# Shaping a minibinder against a plant chitinase

The target is a chitinase from flowering plants (Mesangiospermae), possibly a single domain of it: MTVQPPKPSSHAVITGQWEPSTTDRAAGRVPGFGVITNIVNGGIECGHGHDNCVADRIGFYKRYCNIFGIGYGGNLDCYKQSPFA

The starting design is a 94-residue minibinder: SPFFNDEGQPLMLDIQPDPSKGMEDLFFYDSKGELLFSFKIKNGKVFASQDGKEVELSDKNPDLDFELKPKSKEKRKYFKAFKKMAKKLLKAVQ

Every structure and every effect on binding described here is a computer prediction, not a measurement.

## The sheet and the second helix

In the binder, Phe28 on strand 3 rests against target Phe68, and loop residue Asp30 grazes target Thr15. Does mutating phenylalanine 28 to asparagine and aspartate 30 to tyrosine reduce affinity?

Result: Yes, predicted affinity drops, so the starting sequence remains the working design. The variant cannot be placed reliably on the target. Lost aromatic packing is a plausible cause, though either mutation could be responsible.

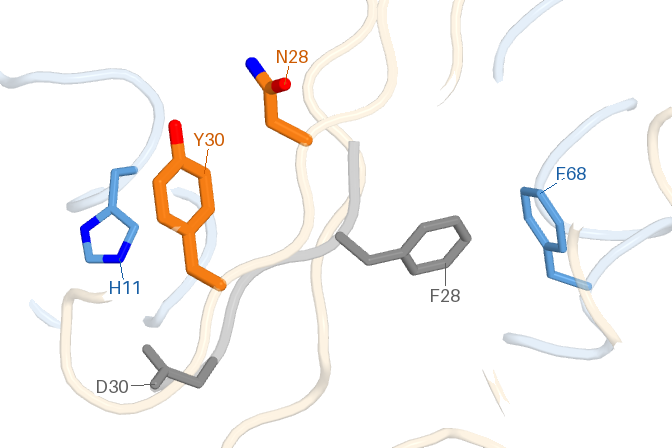
Phenylalanine 28 to asparagine and aspartate 30 to tyrosine, with old side chains gray, new ones orange, and target His11 and Phe68 blue. Dashes in these pictures mark polar contacts in a single prediction; some don't hold up in repeat predictions, and the text doesn't count them.

Binder Leu13, on strand 2, contacts target Ile70. Can the leucine 13 to tryptophan variant out-bind the working design?

Result: No, it ties in the prediction and is set aside. Tryptophan reaches target Tyr61, Tyr64 and Cys65 instead, apparently an even trade.

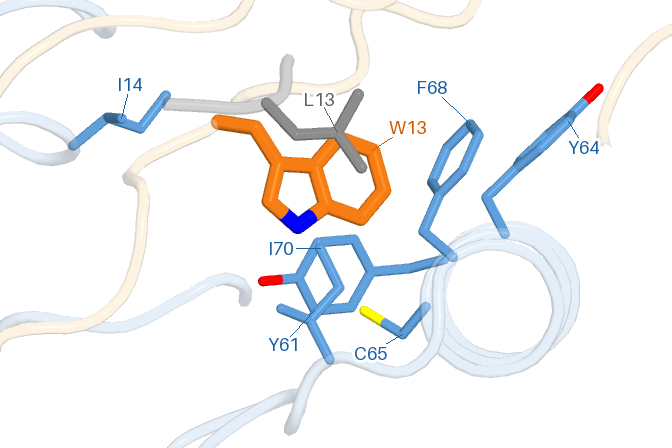
Leucine 13 to tryptophan, with target Tyr61, Tyr64, Cys65 and Ile70.

On helix 2, binder Ala92 meets target Ile67. Does the alanine 92 to valine variant gain or lose affinity?

Result: Neither; computed affinity is conserved, and alanine stays. Valine meets the same isoleucine, and a new backbone hydrogen bond from binder Lys32 to target Gln17 brings no evident benefit.

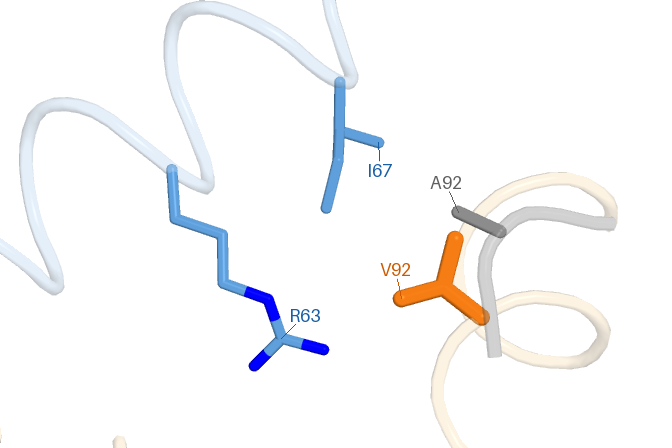
Alanine 92 to valine, with target Arg63 and Ile67.

## Along strand 2

Binder Leu11 has no stable partner, while Ile15 lies against target Tyr61 and Tyr64. Does a variant with leucine 11 to phenylalanine and isoleucine 15 to valine retain less affinity?

Result: No, it is predicted to hold more, and becomes the working design. Val15 keeps both tyrosines, Phe11 finds no steady contact, and binder Phe3 gains target Phe68. The sheet may settle differently, but neither mutation can be credited alone.

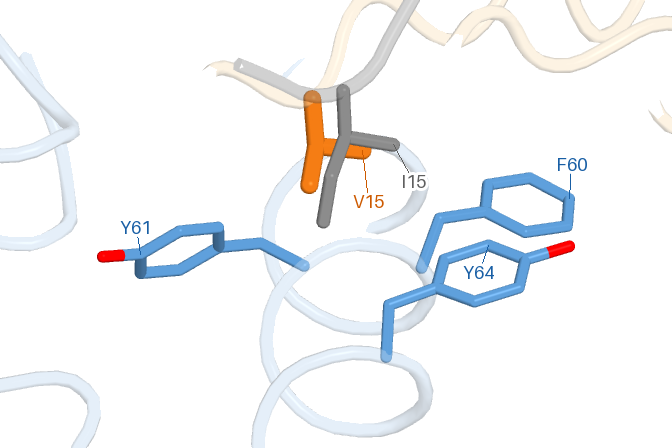
Isoleucine 15 to valine, with target Phe60, Tyr61 and Tyr64.

Binder Asp14 sits against target Ile14, while Met23 on strand 3 makes no lasting contact. Does mutating aspartate 14 to glycine and methionine 23 to alanine reduce affinity?

Result: Yes, modelled affinity decreases, and both mutations are dropped. Gly14 only brushes Ile14. Glycine may also loosen the strand, though Ala23 could share the blame.

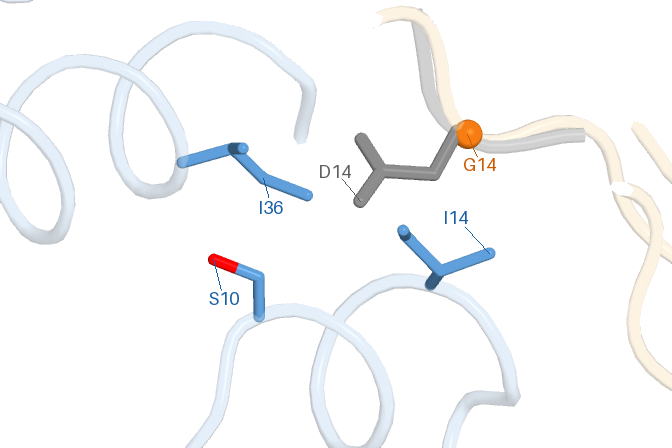
Aspartate 14 to glycine, with target Ser10, Ile14 and Ile36.

Binder Gln16 skims target Ser10, Ile36 and Val40, and Pro17 nestles against target Arg57 and Phe60. Can a variant with glutamine 16 to glycine and proline 17 to glutamine out-bind the working design?

Result: No, it is predicted to fall short. Gln17 keeps only Phe60, which Gly16 grazes. Binder Leu13 trades target Phe68 for Tyr61, and Val15 loses target Tyr64. Both mutations add flexibility, which may unsettle the strand.

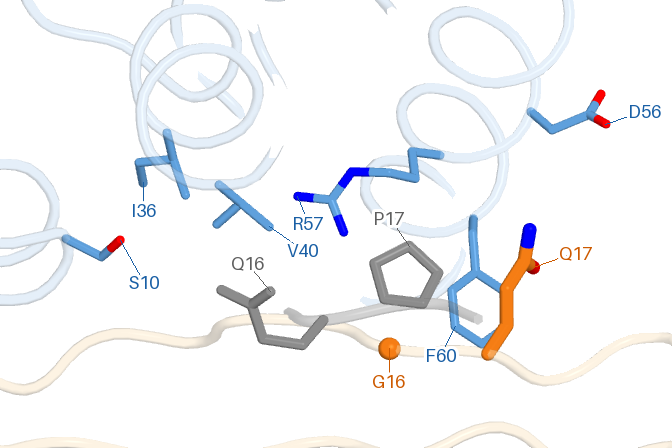
Glutamine 16 to glycine and proline 17 to glutamine, with target Ser10, Arg57 and Phe60.

Binder Met12 covers target Ile14 and Thr15. Does the methionine 12 to tyrosine variant gain or lose affinity?

Result: It gains predicted affinity and becomes the working design. Tyrosine covers the same pair, and its broad, rigid ring probably fits this helical surface better than flexible methionine.

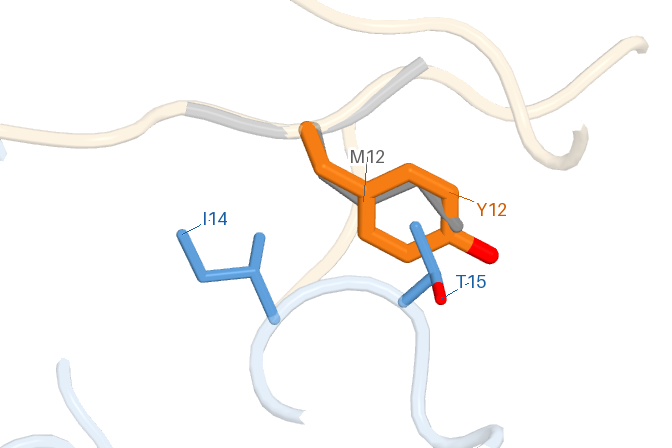
Methionine 12 to tyrosine, with target Ile14 and Thr15.

## Around target Tyr64

Binder Glu24, on strand 3, contacts target Phe60 and Tyr64 and hydrogen-bonds to the latter. Loop residue Pro2 grazes target Ile70. Does a variant with proline 2 to serine and glutamate 24 to tryptophan retain less affinity?

Result: Yes, it is computed to retain less. Ser2 still grazes Ile70, but Trp24 keeps only Phe60, which binder Pro17 loses. The bulky ring may displace the proline, although the serine's effect cannot be separated.

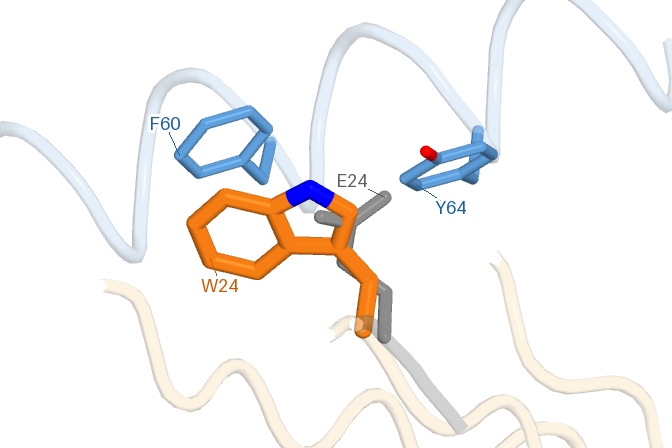
Glutamate 24 to tryptophan, with target Phe60 and Tyr64.

Binder Gln16 lightly touches target Ile36 and Val40, while Ile41 on strand 4 leans on target Tyr64. Does mutating glutamine 16 to phenylalanine and isoleucine 41 to leucine reduce affinity?

Result: Yes, predicted affinity falls sharply. Phe16 settles against Val40 and Leu41 keeps Tyr64, so the contacts do not explain the loss.

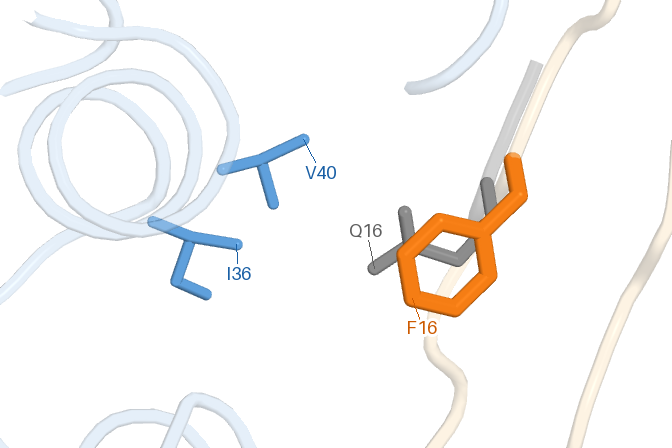
Glutamine 16 to phenylalanine, with target Ile36 and Val40.

Binder Leu26, on strand 3, spans target Tyr64 and Phe68. Can the leucine 26 to methionine variant out-bind the working design?

Result: No, its modelled binding falls short. Methionine reaches both rings too, suggesting that leucine's compact, branched shape suits them better.

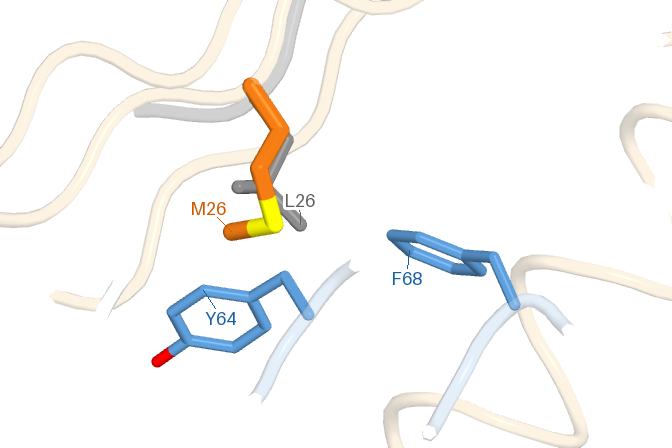
Leucine 26 to methionine, with target Tyr64 and Phe68.

## Strand 2 and its surroundings

Binder Tyr12 covers target Ile14 and Thr15, and Asp14 shares that isoleucine. Does a variant with tyrosine 12 to alanine and aspartate 14 to leucine gain or lose affinity?

Result: It loses predicted affinity. Ala12 gives up Thr15, Leu14 moves to target Ser10, and binder Pro17 loses target Arg57. Removing the ring probably contributes, given its earlier benefit.

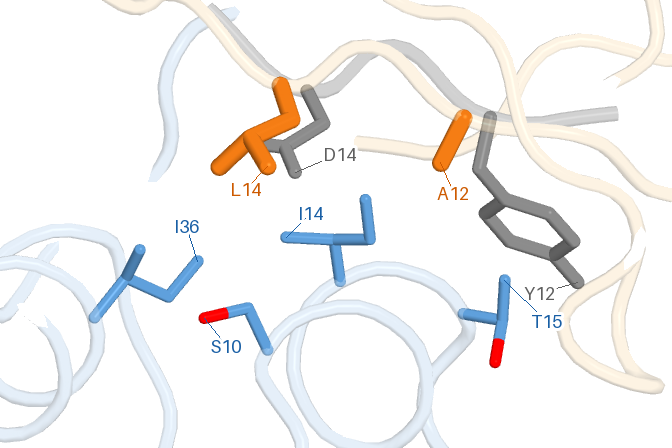
Tyrosine 12 to alanine and aspartate 14 to leucine, with target Ser10, Ile14 and Thr15.

Binder Leu13 now rests on target Phe68, while Glu24 contacts target Phe60 and hydrogen-bonds to Tyr64. Does a variant with leucine 13 to tyrosine and glutamate 24 to arginine retain less affinity?

Result: Yes, it is expected to retain far less. Tyr13 moves to target Tyr61, Tyr64 and Cys65. Arg24 keeps the packing without the hydrogen bond, and binder Pro17 loses Phe60. Tryptophan at 13 made the same contacts harmlessly, so the charge reversal or a buried tyrosine hydroxyl may be at fault.

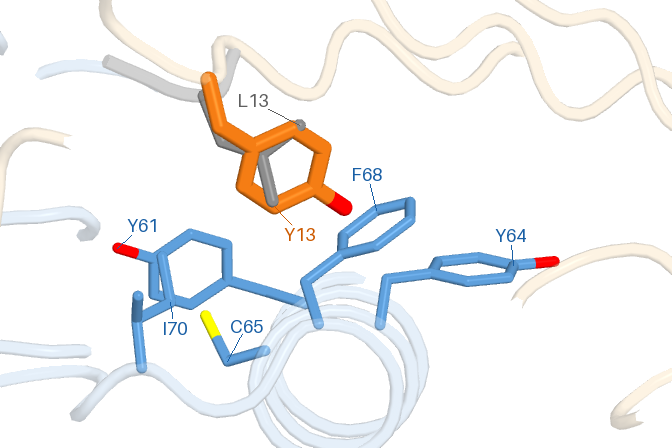
Leucine 13 to tyrosine, with target Tyr61, Tyr64, Cys65 and Phe68.

Binder Pro2 makes only glancing contact with target Ile70. Does mutating proline 2 to tryptophan reduce affinity?

Result: Yes, computed affinity decreases. Tryptophan finds no stable partner, so the loop may lose proline's rigidity for nothing in return.

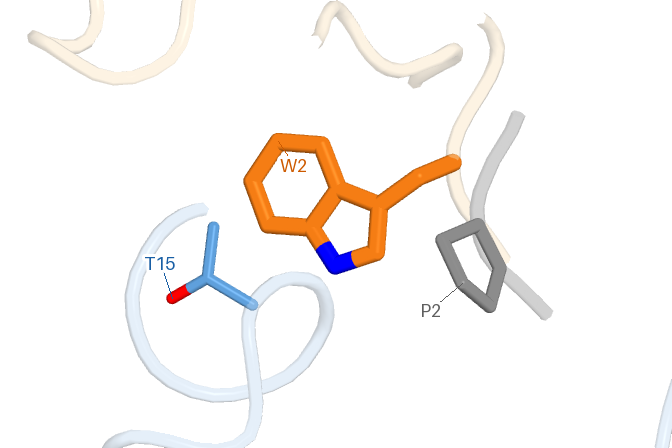
Proline 2 to tryptophan, with target Thr15.

## Facing the target's aromatic helix

The working design still carries Phe11, Tyr12 and Val15. Its Val15 contacts target Tyr61 and Tyr64, and Lys88 on helix 2 brushes target Ile67 and Phe68. Can a variant with valine 15 to isoleucine and lysine 88 to arginine out-bind it?

Result: Yes, the prediction says it can, and both mutations are kept. Their partners are unchanged, but binder Asp14 and Gln16 gain hydrogen bonds to target Ser10, and binder Ala92 gains a backbone hydrogen bond to target Arg63. Subtle reseating may explain the gain. Since position 15 has changed in both directions in improved pairs, its own preference is unresolved.

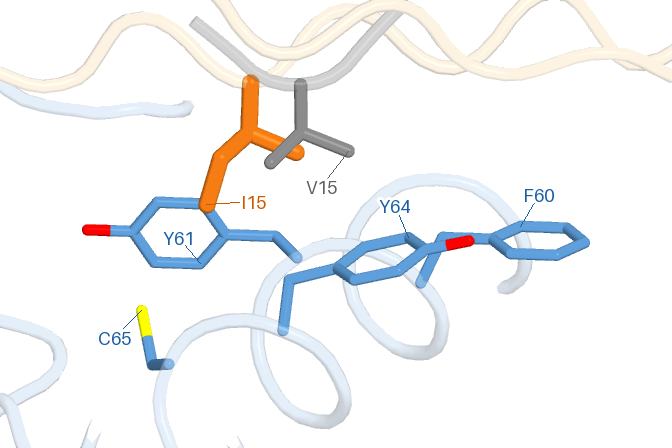
Valine 15 to isoleucine, with target Phe60, Tyr61, Tyr64 and Cys65.

Binder Leu89, on helix 2, touches target Tyr64 and Phe68, while Glu24 engages target Phe60 and Tyr64. Does a variant with glutamate 24 to tyrosine and leucine 89 to valine gain or lose affinity?

Result: Neither; predicted affinity is conserved, and the working design stands. Val89 keeps both partners and Tyr24 only Phe60. Binder Ile15 trades Tyr64 for Phe60, and Arg88 closes onto target Ile67. The glutamate's hydrogen bond seems dispensable here, perhaps because this repacking compensates.

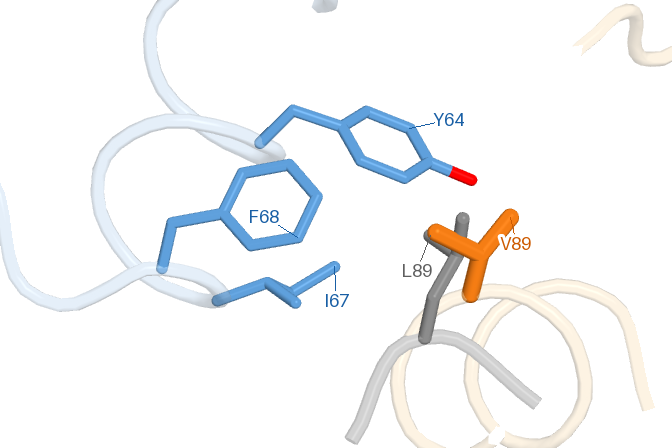
Leucine 89 to valine, with target Tyr64, Ile67 and Phe68.

Binder Phe11 skims target Ile70, and Glu24 bridges target Phe60 and Tyr64. Does a variant with phenylalanine 11 to proline and glutamate 24 to aspartate retain less affinity?

Result: Yes, far less in the prediction. Pro11 has no steady contact and Asp24 scarcely reaches Tyr64. The binder shifts, gaining some packing but losing other contacts, including its Gln16 bond to target Ser10. Proline may distort strand 2, and aspartate may be too short.

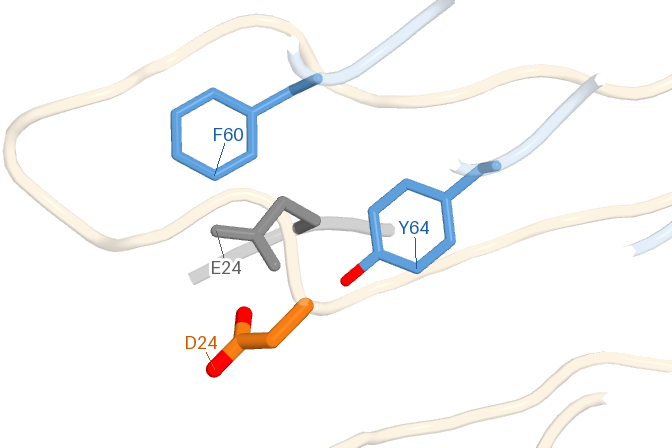
Glutamate 24 to aspartate, with target Phe60 and Tyr64.

Binder Ile41 presses against target Tyr64, while Phe11 grazes target Ile70. Does mutating phenylalanine 11 to tyrosine and isoleucine 41 to tryptophan reduce affinity?

Result: Yes, modelled affinity drops steeply. Tyr11 lacks a stable partner and Trp41 only brushes Tyr64. The binder moves, making new contacts elsewhere but losing both hydrogen bonds to target Ser10. An oversized tryptophan is a plausible cause, though it is not tested alone.

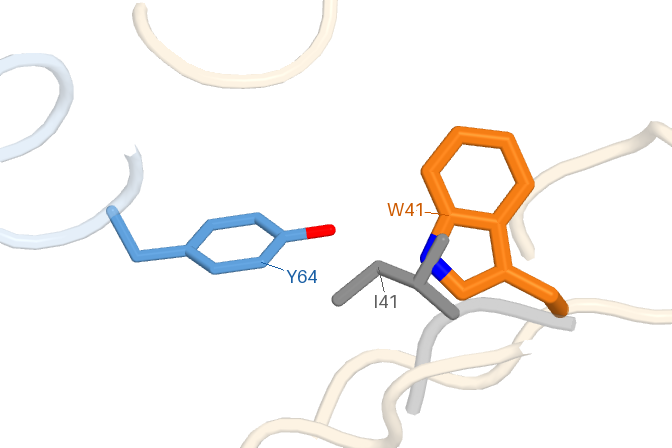
Isoleucine 41 to tryptophan, with target Tyr64.

## The whole interface

The best design carries leucine 11 to phenylalanine, methionine 12 to tyrosine and lysine 88 to arginine, with isoleucine restored at 15. Its interface is confidently modelled, and it is predicted to bind far better than the start.

Its sequence is: SPFFNDEGQPFYLDIQPDPSKGMEDLFFYDSKGELLFSFKIKNGKVFASQDGKEVELSDKNPDLDFELKPKSKEKRKYFKAFKKMAKRLLKAVQ

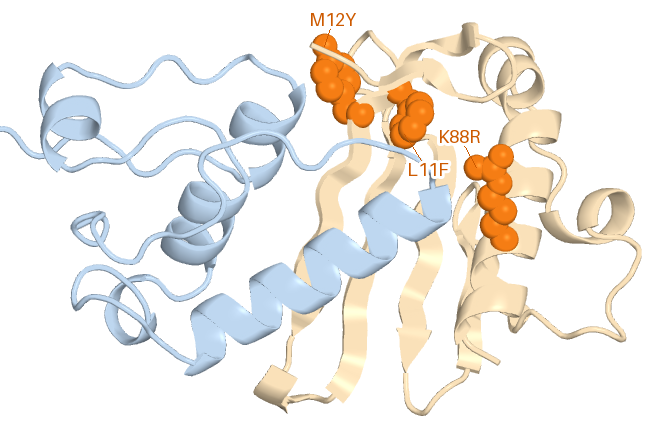
The final complex, with the target pale blue, the binder pale orange, and side chains that differ from the start as orange spheres.

The predictions favor a hydrophobic face against target Tyr61, Tyr64, Ile67 and Phe68, supplied by binder Leu13, Ile15, Leu26, Phe28, Ile41, Met85, Leu89 and Ala92. Shape appears to matter: leucine beats methionine at 26, and tyrosine beats methionine at 12, over target Ile14 and Thr15.

Around that core, they favor polar side chains at binder positions 14 and 16 to hydrogen-bond with target Ser10, and proline at 17 against target Phe33, Arg57 and Phe60. Glutamate suits position 24, although tyrosine is tolerated alongside Val89.

They discourage tryptophan at binder position 2. On the less certain evidence of paired mutations, they also discourage new glycines or prolines in strand 2, asparagine at 28, replacing Ile41, and aspartate, arginine or tryptophan at 24.